# A nanobody against a Crossiella DUF3558 protein

The target is a DUF3558 domain-containing protein from Crossiella, possibly a single domain of it. The site spans a face of strands, bordered by short helical stretches and loops.

Target sequence: MPDRRLLATALVLAFGLAGCGGGNAAPTTVATATSQATTSAAATKPARPRSLDLTSVVACELLSEQQRSALGVDQPPKPGHSTTFDADDCFFLNRAENTNFFLVPISKQGIERFAPGRVNGEVRQVSVSGYPGYEVWTEVAPGSQFCTVQVDVADGQVLRAHYAEGGRKQPLGREELCKRASRVAEAALVTLSRK

Starting nanobody: QVQLVESGGGLVQAGGSLRLSCAASGSTLSDSNVGWYRQAPGKERELVAAIYVSYGSTYYADSVKGRFTISRDNAKNTVYLQMNSLKPEDTAVYYCAAWHIDLAVAYWGQGTQVTVSS

Modelled complex:
């Protein structure tokens, strides 16, 4: 069996344990969501620490050689283009570990494009170096799991990090892939903040 | 509408070879990761080989490493699976799937039967 079966088995066991927490289920989970939504986070968007302009960014320059090494990148960065976002991007590969990521400085679409209900996957609100964003967990086919982090860097602009693994013997799983997507975004934000 | 069509399956004796093709219409495979999957009777569908959008990075399941090769011809919008040194345990329906990393969707073919006789 692929190593991804071990992750699915662990999730099933954790689900069973969570299901045994009967005392937590006595009140409805709706009450928790209601308390978080009563003041209407929709009234105002959180302020960015500052706006970061992506329109002149070269995607493969978002990470210095030192940052790439710290993130485990062991192959030359490869420039590319996303037709979906109409944005030049950069591919980074850790061949030794069989992990990879893309950095996509999107200058033609804002964070609202990635809100819950607008993307395929499970969306969480996150903060990356003080910037609001969305983390999206996705599995579109067996063995195709990935996590993305979309950072709200300016009106109409998003810094996107896509992190994935490719057939590892021991799958990293959702928590680790999403943590790494955030680490990649943080590193790129350091570079962008020095401008 | 994206459609994937597999071809090249059939009956072959153990030790033989087959080349599967996955041709796409309605979208460009160069923007997608493509995987070959197989499903034997009574078993779960498993990823056999994949080719990724950048540098043509590939994955192979341990059971097929050194025997199977995945490749991409962007001019023909087609992905291939060359299967050499076939064994009876390779008998399955083979499916191609394309998953688009930016759209986060998967498209599946209808499958092609591969039967390896001993």

Numbering runs sequentially along each chain, not by an antibody scheme. Edited positions are the binder's, and the residues they contact are the target's. All structures and binding outcomes here are computed predictions, with no assay behind them.

## CDR3 and the edge of CDR2

The first candidate combines Y to E at position 52 with L to V at position 103. Y52 grazes target G166 and G167, while L103 rests on T84 and hydrogen bonds through its backbone to N120. It scores far below the starting design. No reliable pose emerges, so contacts cannot say which edit is responsible.

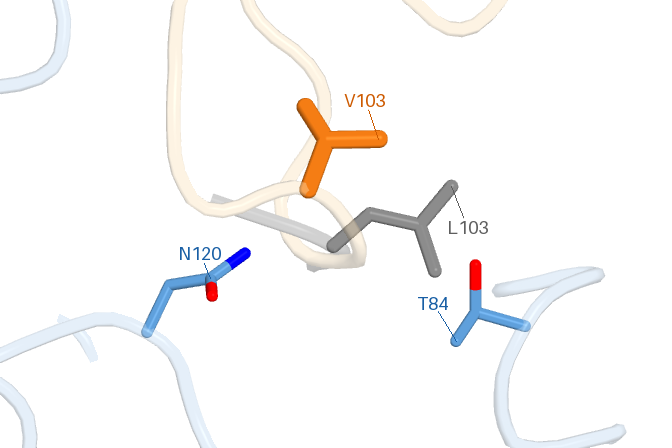
L to V at position 103, overlaid on the earlier pose near target T84 and N120, with the old side chain gray, the new one orange and the target blue. Each close-up shows one of several predicted models, with close polar atoms joined by dashes; the text follows the consensus of the predictions, so the two can differ.

Next come W to L at position 99 and D to S at position 102. W99 lies against target V140 and S144; D102 hydrogen bonds to S82, touches T84 and F85, and forms a salt bridge with R160. The pair is predicted to be very damaging. Again the binder finds no dependable placement, perhaps because serine cannot span the aspartate's polar partners.

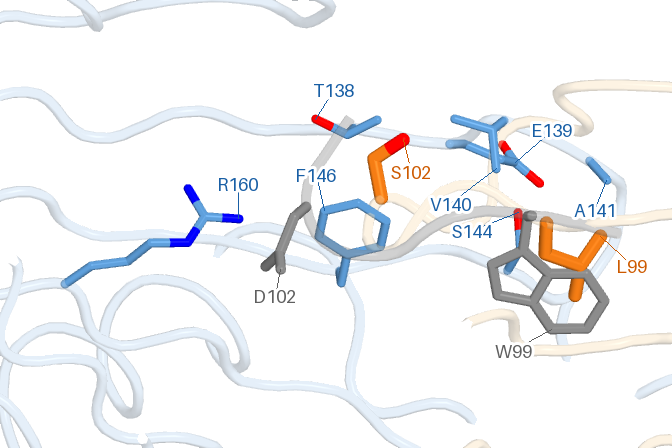
W to L at position 99 and D to S at position 102, overlaid on the earlier pose near target V140, S144 and R160.

Another candidate takes W to V at position 99 and A to G at position 104, where the alanine touches target N120 and bonds to it through its backbone. It scores far above the start and becomes the current lead. V99 keeps target V140 and S144 and adds F146, while G104 makes only glancing contact. Less bulk may let CDR3 settle closer, though neither edit is tested alone.

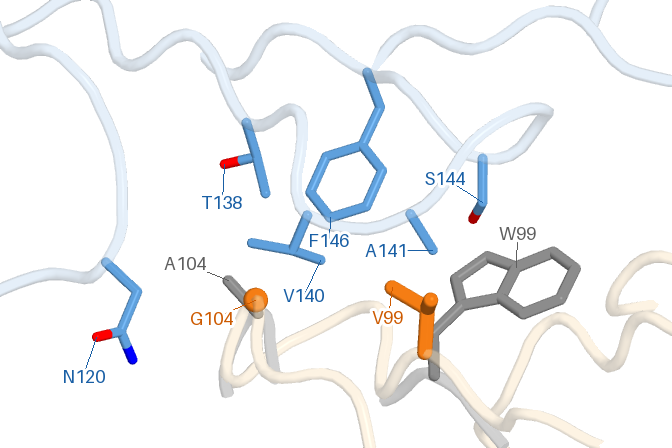
W to V at position 99 and A to G at position 104, with target N120, V140, S144 and F146.

## CDR2 on the target's strands

S to R at position 54 replaces a serine that sits against target F91. This candidate is expected to be a stronger binder and takes over as the current lead. The pose shifts: R54 lies along target G80, H81 and S82, bonds to the H81 backbone and pairs with D89, and binder Y52 now engages F91 and N100. The longer polar side chain probably reaches partners that serine cannot.

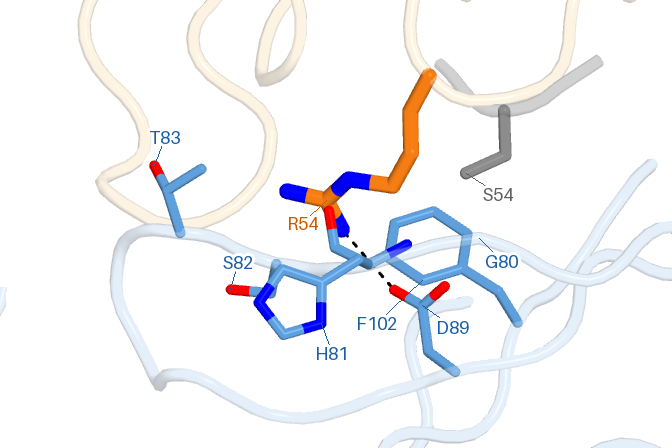
S to R at position 54, with the old binder overlaid on the new pose beside target G80, H81, S82 and D89.

Y to D at position 52 is then paired with G to Y at position 56. Y52 contacts target F91 and hydrogen bonds to N100; G56 only brushes K78. The result is inferior by the score. D52 keeps F91 but loses N100, Y56 finds no stable partner, and binder R54 leaves H81. Aspartate may be too short to replace the ring.

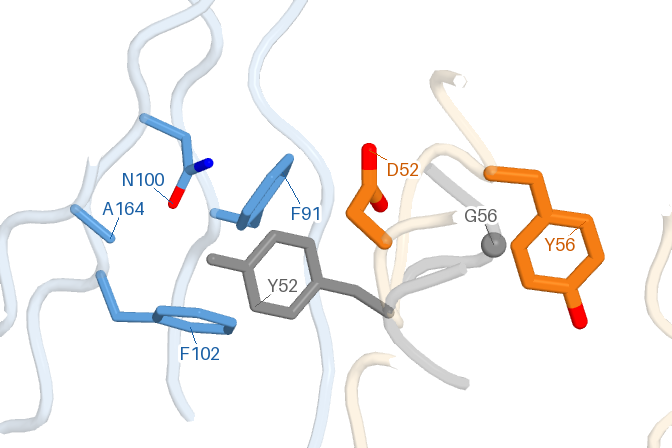
Y to D at position 52 and G to Y at position 56, with target F91, N100 and F102.

The following candidate has Y to R at position 52, again the partner of target F91 and N100, and Y to F at position 55. Y55 touches target K78, G80, F91 and F102 and hydrogen bonds to D89. It scores far below the current lead. R52 preserves both partners, but F55 retains only K78 and F91. The missing hydroxyl is a plausible cause, although arginine may contribute.

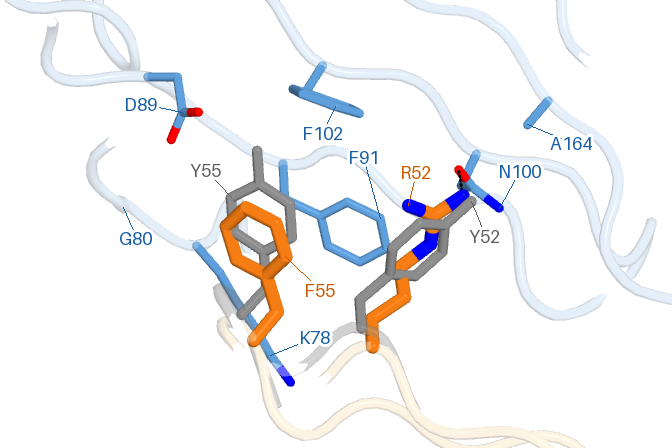
Y to R at position 52 and Y to F at position 55, with target K78, D89, F91 and N100.

## CDR3 and CDR1

G to Q at position 104 adds a side chain where glycine skims target N120, T138, V140 and F146. The edit is predicted to be tolerated, with no clear gain, and is not kept. Q104 fits against V136, F146 and T148 and hydrogen bonds to N120, T148 and the V136 backbone. The cost of burying an amide may offset these contacts.

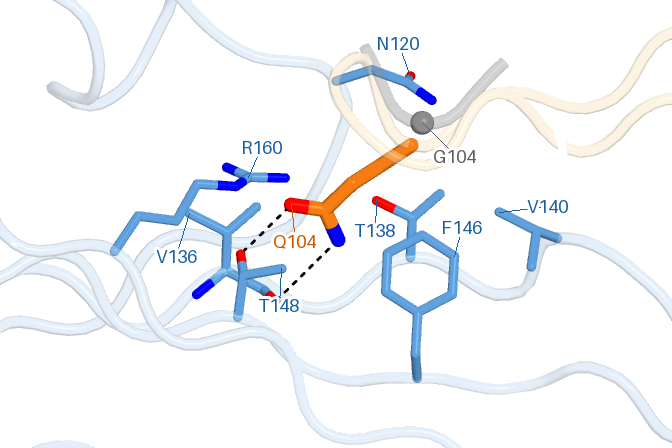
G to Q at position 104, with target N120, V136, F146 and T148.

The same G to Q at position 104 returns with S to L at position 30, a serine in faint contact with target T83. Together they are superior by the score, and both enter the current lead. Q104 repeats its contacts, binder Y37 gains a hydrogen bond to target S144, and binder R54 loses its salt bridge. Since glutamine alone is neutral, leucine or the combination seems to matter. L30 has no lasting target contact, so the reason is unclear.

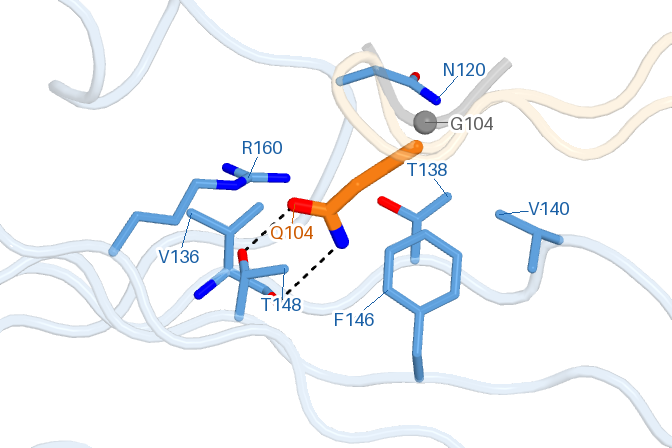
G to Q at position 104 in this candidate, with target N120, V136, F146 and T148.

D to Q at position 102 alters a residue that now hydrogen bonds to target S82, T84 and, through its backbone, R160, and touches F85. The candidate scores level with the current lead, which stays. Q102 still bonds to T84 and R160 and touches S82 and F85, suggesting that polar fit matters more here than charge.

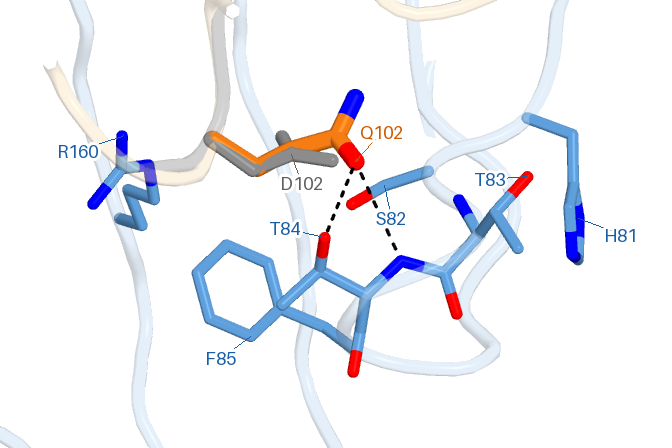
D to Q at position 102, with target S82, T84, F85 and R160.

## The CDR2 and CDR3 contact patches

R to Q at position 54 changes the arginine lying on target G80 and H81 and bonding to T83 and the H81 backbone. The score is essentially unmoved, and arginine is retained. Q54 keeps G80 and the backbone bond, so positive charge appears dispensable.

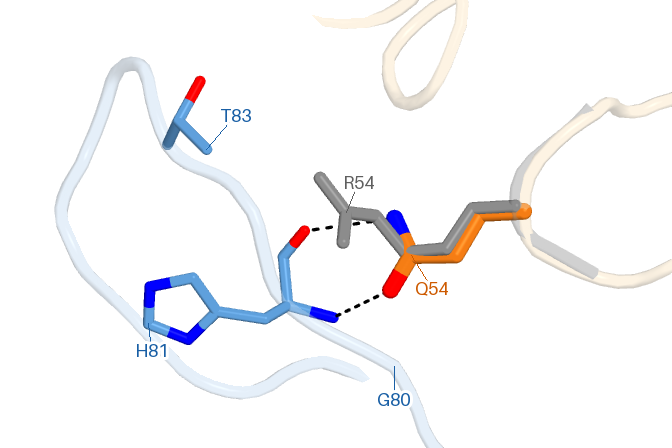
R to Q at position 54, with target G80, H81 and T83.

R to N at position 54, beside target H81, comes with Q to A at position 104, whose glutamine reaches V136 and T148. A weaker binder is expected. N54 hardly meets G80 and H81, and A104 keeps N120 and F146 but loses V136 and T148. Shortening either side chain could account for the drop.

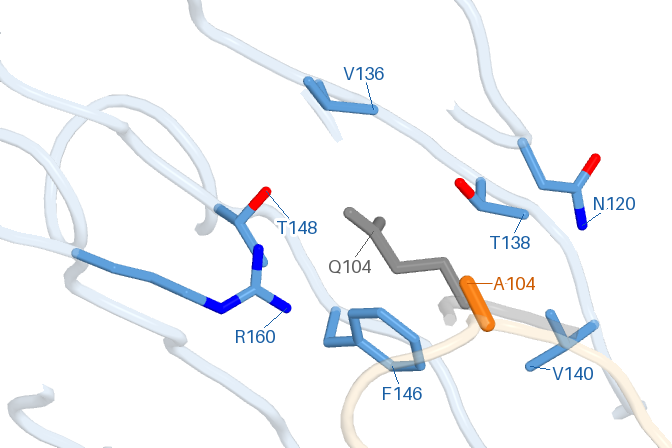
Q to A at position 104, with target N120, V136, T138, F146 and T148.

D to L at position 102 and Q to G at position 104 replace the residues bonding to target S82, T84 and T148. This candidate falls far below the current lead in score. L102 still touches T84 and F85 but makes no hydrogen bonds, and G104 is nearly out of contact. Glycine served in earlier leads, so suspicion falls mainly on leucine in this polar spot.

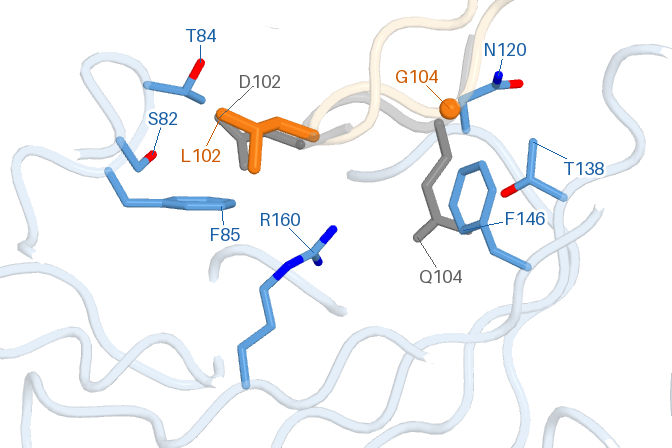
D to L at position 102 and Q to G at position 104, with target S82, T84, F85 and F146.

Y to I at position 52 and Y to G at position 55 exchange the rings that cover target F91 and F102 and bond to N100 and D89. The prediction is severe damage. I52 touches F91 and G166, while G55 only skirts K78 and R95. Losing aromatic packing along with those hydrogen bonds is the likely reason.

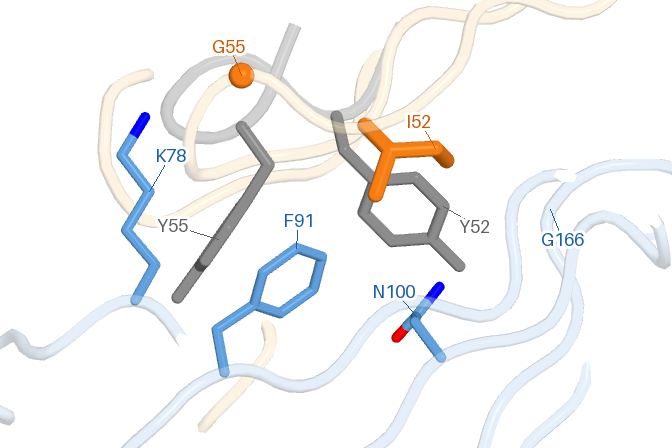
Y to I at position 52 and Y to G at position 55, with the old binder overlaid on the new pose near target K78, F91, N100 and G166.

Y to D at position 52, the neighbor of target F91, N100 and F102, now accompanies V to I at position 105, which lightly meets N120 and V140. The candidate is greatly inferior by the score. I105 settles against N120, but D52 almost loses the phenylalanines. A short, charged group probably suits that aromatic surface poorly.

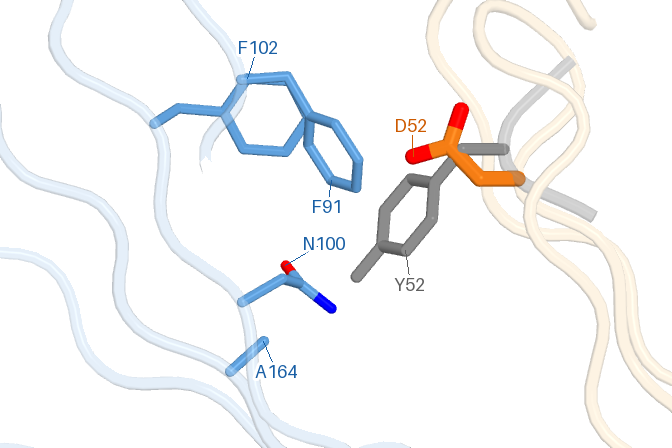
Y to D at position 52, with target F91, N100 and F102.

D to R at position 102 and Q to D at position 104 change the partners of target S82 and T84 and of V136 and T148, respectively. A much weaker binder is expected. The pose moves, R102 pairs with target D89 and D104 with R160, and binder R54 loses H81. The new salt bridges apparently do not repay the lost hydrogen bonds.

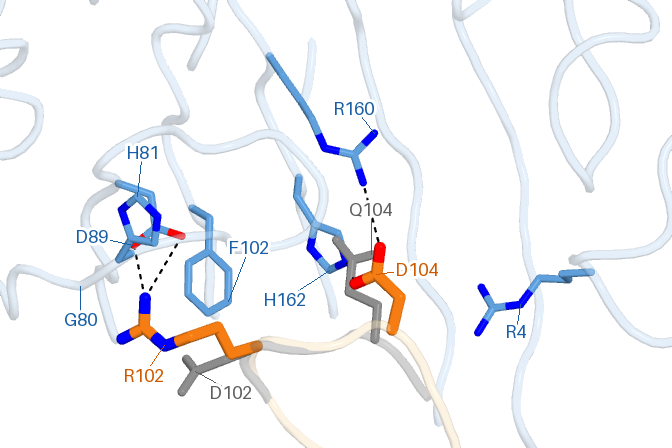
D to R at position 102 and Q to D at position 104, with the old binder overlaid on the new pose near target D89, F102 and R160.

## The whole interface

The best design carries S to L at position 30, S to R at position 54, W to V at position 99 and A to Q at position 104. It scores far above the start, with a confidently predicted interface.

Final sequence: QVQLVESGGGLVQAGGSLRLSCAASGSTLLDSNVGWYRQAPGKERELVAAIYVRYGSTYYADSVKGRFTISRDNAKNTVYLQMNSLKPEDTAVYYCAAVHIDLQVAYWGQGTQVTVSS

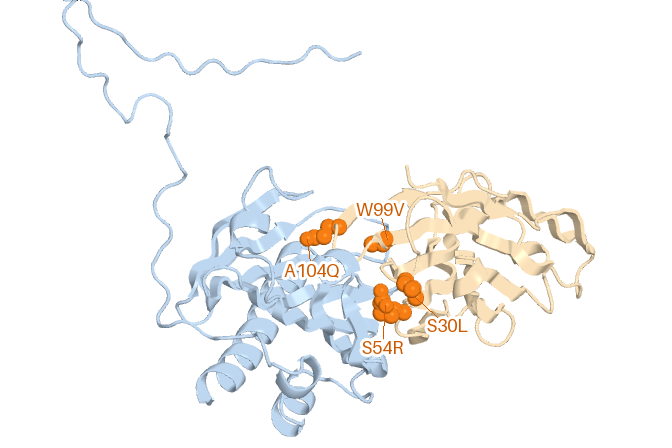
The final complex, with the target pale blue, the binder pale orange and the side chains that differ from the start as orange spheres.

In CDR2, the predictions favor tyrosines at binder positions 52 and 55, covering target F91 and F102 and bonding to N100 and D89. Every candidate replacing either scores lower, though always with a second edit. Position 54 favors a long polar side chain, R or Q, that reaches the target H81 backbone.

In CDR3, they favor compact V99 against target V140 and F146, and D or Q at position 102 beside S82 and T84. Position 104 accepts G or Q, with Q preferred in the company of L30. Binder I101 on target F102 and H162, and framework Y37 and W108 on P142, complete the core but are untested.

The predictions argue against removing the CDR2 tyrosines, placing S, L or R at position 102, or trading a fitted hydrogen bond network for new salt bridges.